The starting design is a helical minibinder of 71 residues, modelled against a bacterial outer membrane protein beta-barrel domain-containing protein.

Target sequence: MRTYLCAFGLLAALLGAAPAHAQFSNRSLGLSLGYMDFKETAGLAGTPFIGLEGSLYIENGFEVVSLSKLMFPKDTYASPEKRVVGLAPSLGIRYLLLEESIRPYIGTDVSYLIVFKDSISNFVGIGPNAGVDFFLSDSVSLGVRAQYNFYIALNEDTQTSLTGSVGLATYF

Starting binder sequence: DSDEEIAKLPPGARQPARFRKQKKELKDKGGDPDAVIKRQLEALFDLFNFPINKPKGSIIEYFKLFLKVFL

The predicted pose of the binder on its target:
């Protein structure tokens, strides 16, 4: 459980270290907007989210990545139905299939979904993702991403999700 | 690997090329070319509060450990 918050730590390290202590240009930081479909069977209606992305380029097209999502899904099991707060930090790897102006990738990550309703519900997920980064300059990209997750519910039934997002990232 | 050669690359290749150049320059000065990545990965392991032994050797060993622990 405690380790599922590491994605925020990665983003904080990127933010805190980049301007003052950077020795190498292997980082990115970005913002995204997307939609997460919980497949309604878990009581959460699909919802848009905002995301904060971070990446570290490692070697040979491999990157460590994080996408932390904030969302306000509708809890359809509540009476009356109401929106709750959802946080979904993640940490994973991706492989850049090409390193060009158009940069397709495939990857996988571990993500948590934390839902704050009358009681806190936790889901741990793993799943593949794919996307494309379109470089607008050598330091800015516009990207699209899709991900399919398999969640293991700690307090609820197993569920899946499908997400899609669009984002802008800066590279430094 | 000059700045002019890097500027001729497609935009998505420029950051990896700059990073490779920076690593080579550090190696030429007698440093460890993977020091930044090792530090970054060690910070991630410490943040997770995960009781692991730090691997010896190349960046590839750190990357394998990351895969084993987190994915």
């Amino acid at each position: 459980m405690r380790t599922y918050l590491c994605a925020f730590g990665l983003l904080a390290a990127l933010l805190g270290a980049a301007p003052a202590h950077a020795q190498f240009s292997n980082r990115s930081l970005g913002l995204s907007l997307g939609y997460m479909d919980f497949k309604e069977t878990a009581g959460l209606a699909g919802t848009p989210f905002i995301g904060l992305e971070g990446s570290l380029y490692i070697e040979n097209g491999f990157e460590v990545v994080s996408l932390s999502k904030l969302m306000f899904p509708k809890d359809t099991y509540a009476s009356p139905e109401k929106r709750v707060v959802g946080l979904a930090p993640s940490l994973g790897i991706r492989y850049l299939l090409l390193e060009e102006s158009i940069r397709p990738y495939i990857g996988t990550d571990v993500s948590y979904l934390i839902v704050f309703k009358d009681s806190i519900s936790n889901f741990v997920g793993i799943g593949p993702n794919a996307g494309v980064d379109f470089f607008l300059s050598d330091s800015v990209s516009l990207g699209v991403r899709a991900q399919y997750n398999f969640y293991i519910a700690l307090n609820e039934d197993t569920q899946t999700s499908l997400t899609g997002s669009v984002g802008l990232a800066t590279y430094f | 690997d000059s700045d002019e050669e890097i500027a001729k690359l497609p935009p998505g290749a420029r950051q990896p090329a700059r990073f490779r150049k920076q690593k080579k320059e550090l190696k030429d000065k007698g440093g460890d070319p993977d020091a930044v990545i090792k530090r970054q990965l060690e910070a991630l392991f410490d943040l997770f509060n995960f009781p692991i032994n730090k691997p010896k050797g190349s960046i590839i060993e750190y990357f394998k450990l990351f895969l084993k622990v987190f994915l």

The binder's second helix lies against the target's Phe24 to Arg27 stretch, Tyr57 and the loop around Glu100, mixing hydrogen bonds with side-chain packing. Its third and fourth helices offer mostly leucines and phenylalanines to hydrophobic parts of the target. All structures here are computed, and the effect of each mutation is inferred from how a predictive model scores the interface, with nothing measured. Each design is made from the best one so far, called the current lead.

What happens with F19G and V36L, when the binder's Phe19 rests on target Phe24, Asn26 and Tyr57, and its Val36 also meets Phe24?

The pair is strongly disfavored by the calculation, and no reliable binding geometry emerges. Glycine removes the ring and tends to loosen a helix, a plausible cause, though the two mutations cannot be judged separately.

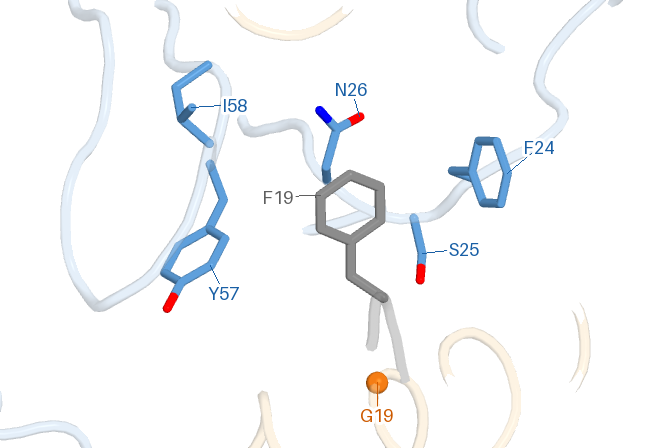
F19G laid onto the earlier pose near target Phe24, Asn26 and Tyr57, with the old side chain gray, the new residue orange and the target blue. Here and below, any dashes link polar atoms that lie close in one sampled model; the text follows the consensus of the predictions, so the two can differ.

How do P16Y and F19Y fare, replacing the binder's proline against target Tyr57 and Glu99 along with that same phenylalanine?

The predicted effect is negative. Again the binder cannot be placed with confidence, so contacts offer no explanation, although both mutations add bulk to one face of the second helix.

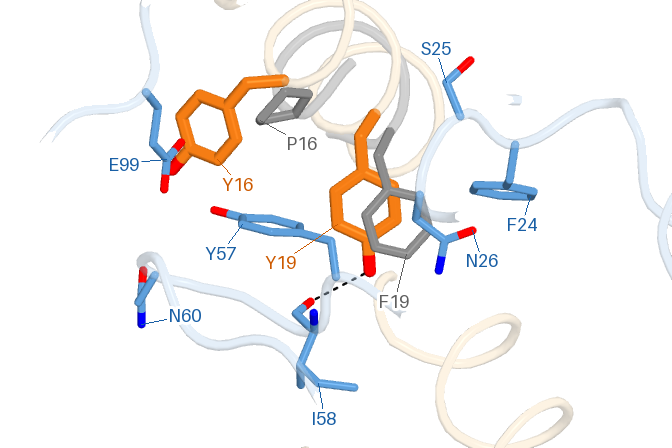
P16Y and F19Y with target Phe24, Asn26, Tyr57 and Glu99.

What does Q15N do to a binder glutamine that hydrogen-bonds to the backbone of target Ser25 and Arg27 and touches Ser25, Asn26 and Tyr171?

The score is about level, and the starting design stays. The shorter asparagine keeps only the packing against Ser25, while binder Leu44 gains target Leu91. Those hydrogen bonds appear dispensable, or their loss is offset.

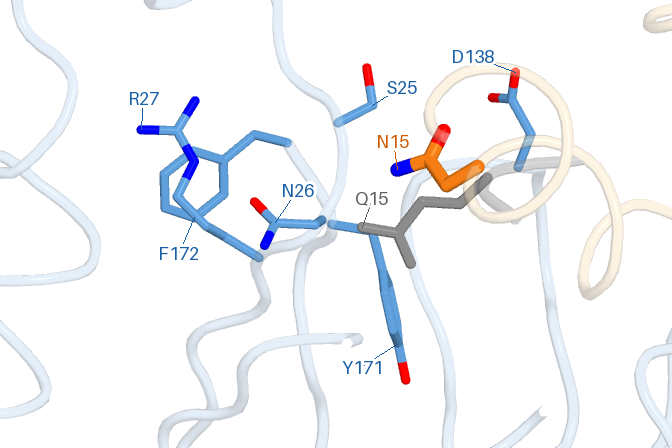
Q15N with target Ser25, Asn26, Arg27 and Tyr171.

And F19I alone, which swaps the binder's ring on target Phe24, Asn26 and Tyr57 for a branched aliphatic chain?

This design is far superior by the score and becomes the current lead. Ile19 sits against target Ser25, Asn26 and Tyr57, and the binder shifts, bringing its Pro33 and Ile37 onto target Phe24. A smaller but still hydrophobic residue may let the helices settle more closely around that target ring.

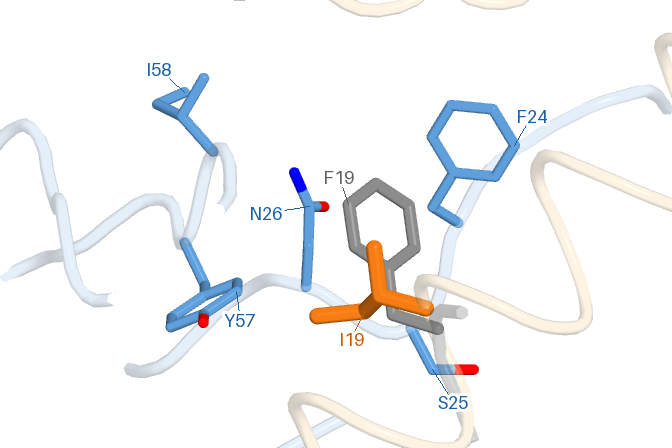
F19I with target Phe24, Ser25, Asn26 and Tyr57.

What comes of P16Y by itself, where the current lead's proline lies on target Tyr57 and Glu99?

The calculation disfavors it heavily. The tyrosine additionally reaches target Leu96 and hydrogen-bonds to Arg103, but the binder moves and its Gly12 loses a backbone hydrogen bond with target Glu100. The ring may be too large for a spot that suits compact proline.

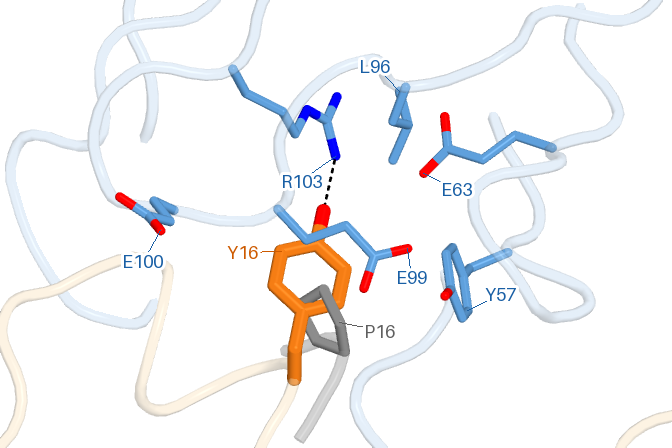
P16Y with target Tyr57, Leu96, Glu99 and Arg103.

Does K29A matter, at a second-helix lysine with no lasting target contact?

The predicted effect is neutral. Alanine makes no steady contact either, which suggests that this position lies outside the working interface.

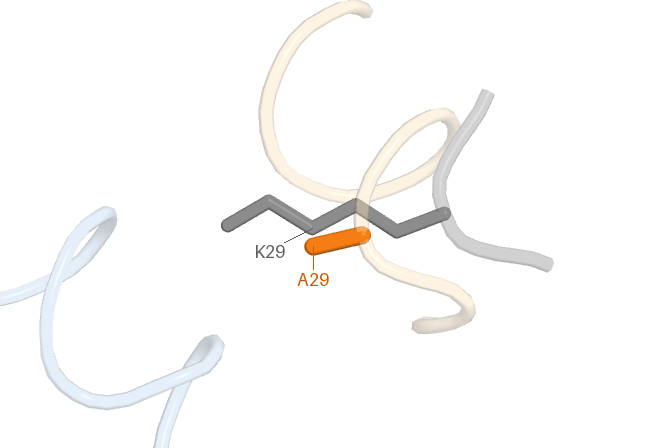
K29A, with no target residue near enough to draw.

What about N49Y, at a third-helix asparagine that only grazes target Tyr112?

The score hardly moves. The new tyrosine also just brushes Tyr112, so the larger side chain apparently finds little extra surface to cover.

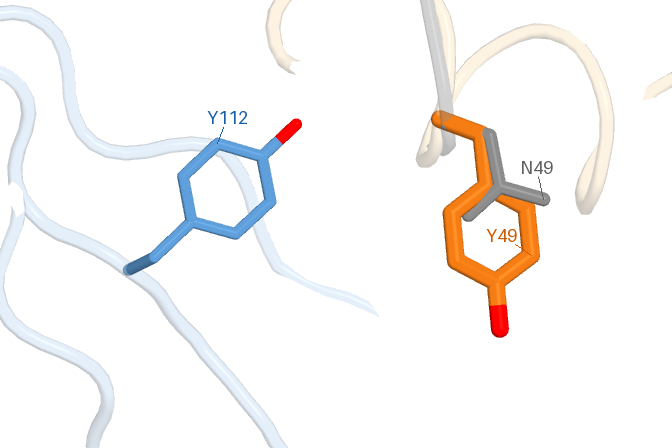
N49Y beside target Tyr112.

How does Q40R turn out, given that the binder's Gln40 hydrogen-bonds to target Asn26 and leans on Leu56?

It is inferior by the score. Arginine keeps both contacts and adds packing and a backbone hydrogen bond with target Phe24, but it also comes up against target Arg27. Repulsion between the positive charges probably outweighs the gains.

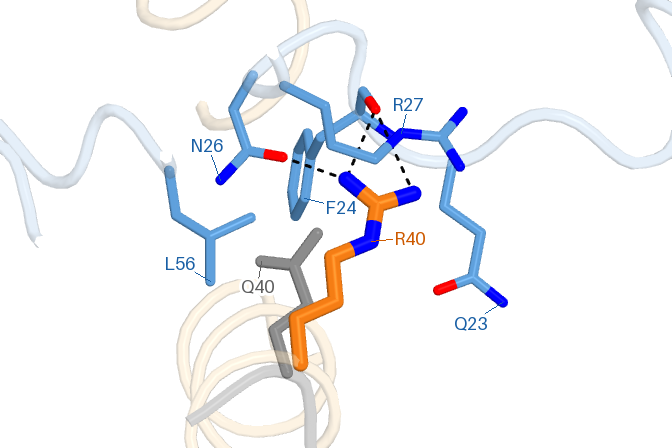
Q40R with target Phe24, Asn26, Arg27 and Leu56.

What follows from I59G, at a fourth-helix isoleucine resting on target Phe116?

The predicted effect is negative. Glycine has no steady partner, and nearby packing suffers too: binder Tyr62 leaves target Pro89, and binder Phe63 leaves target Ser68 and Leu87. The isoleucine seems to help seat this helix on the strands.

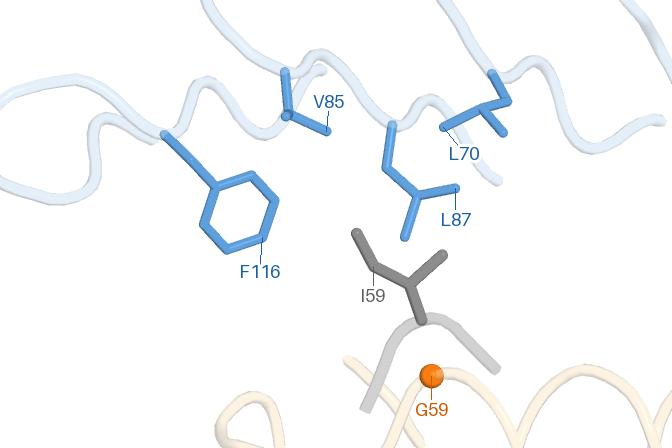
I59G with target Leu70, Val85, Leu87 and Phe116.

What does N49F make of the light touch between binder Asn49 and target Tyr112?

The calculation has no real preference, and the mutation is not kept. Binder Phe48 and Pro51 gain contacts with Tyr112, but the new ring itself stays at the margin, much as tyrosine does.

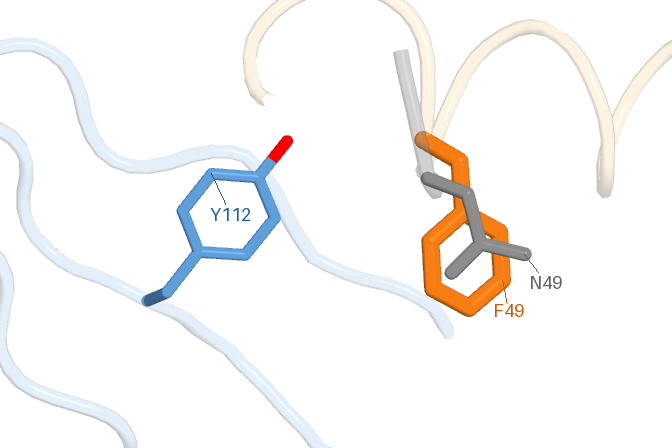
N49F beside target Tyr112.

And F45Y, which adds a hydroxyl to a third-helix ring lying against target Leu91?

The result is roughly a tie with the current lead. Contact with Leu91 thins, binder Leu44 picks up target Leu56, and binder Leu71 loses a backbone hydrogen bond to target Arg27. Close packing at position 45 does not appear decisive.

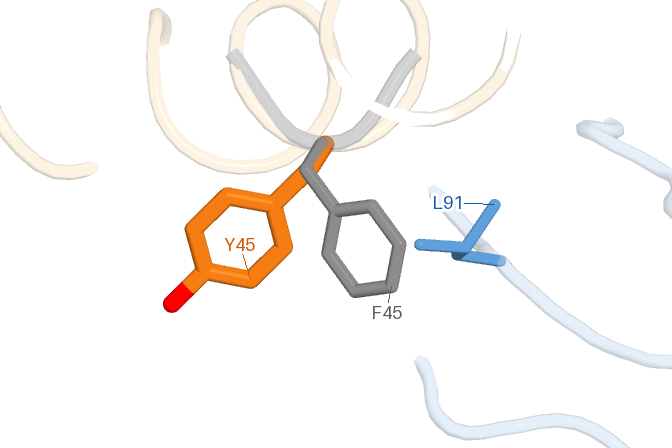
F45Y beside target Leu91.

How do P16Y and I59G behave together, changing the binder's proline on target Tyr57 and Glu99 and its isoleucine on target Phe116?

The combination is disfavored, though less severely than P16Y alone. Tyr16 now touches only Tyr57, and the fourth helix sheds the same packing as with I59G. The contacts do not explain the milder penalty.

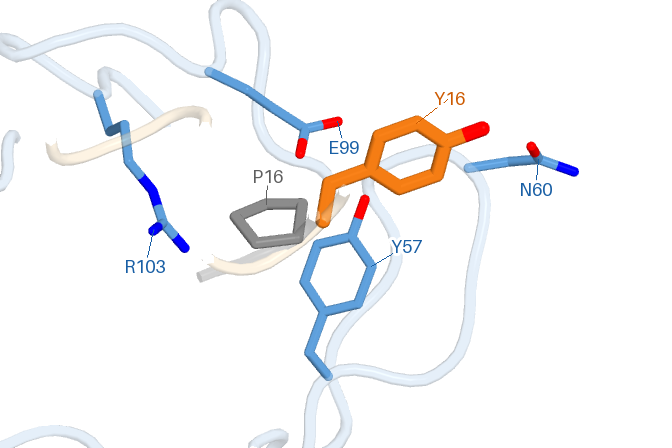
P16Y with target Tyr57, Asn60, Glu99 and Arg103.

What is the effect of F66R, where the binder's ring covers target Leu29, Leu52, Glu53, Gly54, Ser66 and Ser68?

By the score, this design is inferior. Arginine finds no stable contact, the pose changes, and binder Leu44 comes off target Leu91. The target's small glycine and serines probably form a shallow, leucine-edged hollow that suits a flat ring better than a flexible charged chain.

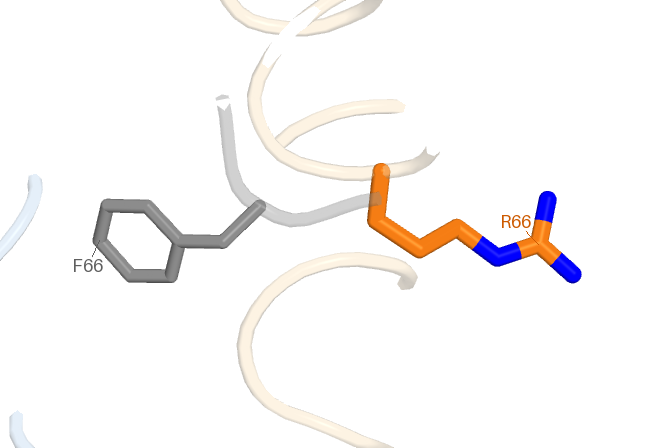
F66R, with the old binder laid onto the new pose and no target residue near enough to draw.

What about L67R next door, at a binder leucine that meets target Leu29 and Leu52?

Here the predicted effect is strongly negative. Arginine holds no steady contact, binder Phe48 loses target Val110, and binder Ile59 loses target Phe116. Burying a charge against leucines is costly, which likely unsettles the wider hydrophobic face.

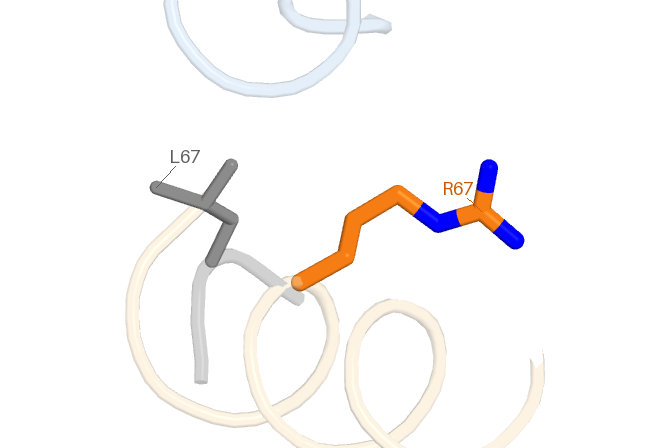
L67R, with the old binder laid onto the new pose and no target residue within drawing range.

How do R39Q and F66L fare, when binder Arg39 merely skims target His21 and Ala22, and binder Phe66 covers the patch around target Gly54?

They are markedly disfavored by the calculation. Gln39 still skims His21, while Leu66 ends up on target Leu91 in a shifted pose. Losing the ring is the likelier cause, since arginine also abandons that patch, but R39Q is not tested alone.

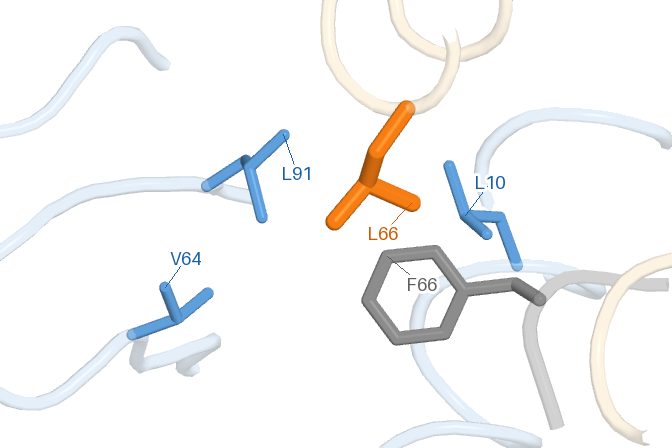
F66L, with the old binder laid onto the new pose, near target Leu10, Val64 and Leu91.

What happens with P11L and I19F, where binder Pro11 touches target Ser101, Phe135 and Ser137, and binder Ile19 touches target Ser25, Asn26 and Tyr57?

The calculation favors this design, and it becomes the current lead. Leu11 keeps proline's partners, adds target Asp138 and makes a backbone hydrogen bond to Ser101, perhaps because leucine has the amide hydrogen that proline lacks. The restored Phe19 lies on target Phe24, Asn26, Tyr57 and Ile58.

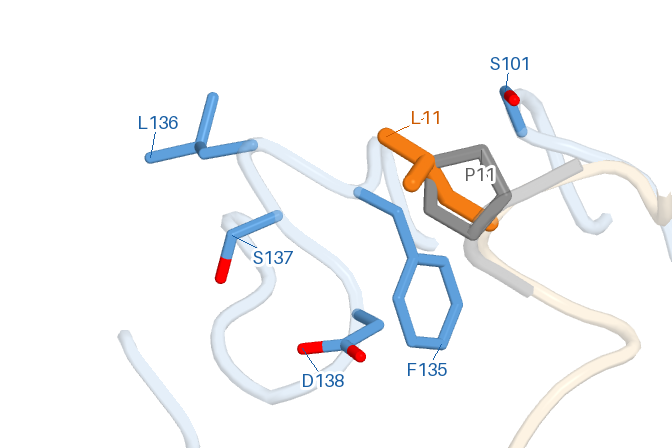
P11L with target Ser101, Phe135, Ser137 and Asp138.

What does P16Y do in this new setting, where the binder's proline still rests on target Tyr57 and Glu99?

It is inferior by the score and is not kept. Tyrosine hydrogen-bonds to target Glu63 and Arg103, but binder Ala13 loses target Glu99 and binder Phe19 loses target Ile58. Making room for the ring seems to cost more than its new bonds return.

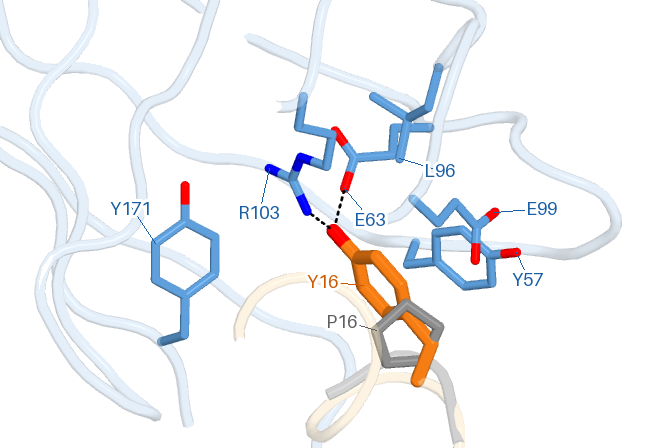
P16Y with target Tyr57, Glu63, Glu99 and Arg103.

Which design is best overall?

It is the one made by P11L and I19F: DSDEEIAKLPLGARQPARFRKQKKELKDKGGDPDAVIKRQLEALFDLFNFPINKPKGSIIEYFKLFLKVFL

Because position 19 is back to phenylalanine, it differs from the start only by P11L, so that mutation accounts for its large predicted advantage over the starting design. Its interface is modelled with confidence.

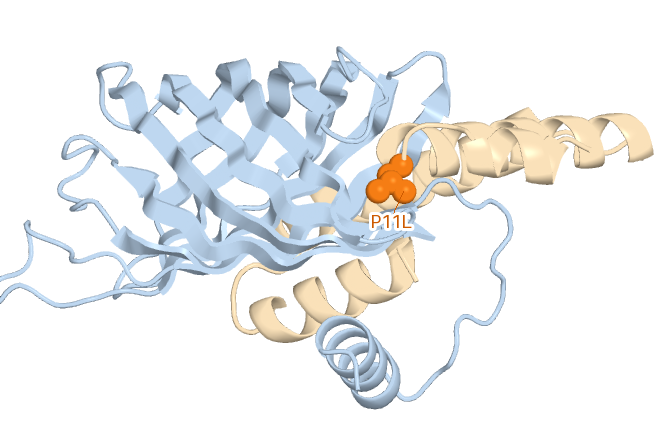
The whole final complex, with the target pale blue, the binder pale orange and Leu11, the side chain that differs from the start, as orange spheres.

So what does this target want from a binder?

In the binder's second helix, the predictions favor leucine over proline at position 11, beside target Ser101, and compact proline over tyrosine at 16. Position 19 does best with a hydrophobic side chain against target Tyr57: isoleucine is preferred alongside Pro11, while phenylalanine serves well alongside Leu11. At binder position 40, near target Arg27, neutral glutamine is favored over arginine.

In the fourth helix, the predictions favor a hydrophobic face against the target's strands, with isoleucine at 59, an aromatic ring at 66 and leucine at 67. They argue against putting positive charge on that face or cutting packing residues down to glycine. Binder positions 15, 29, 45 and 49 tolerate the mutations tried without gain, and extra hydrogen bonds bring no predicted benefit when they come with crowding or a nearby like charge.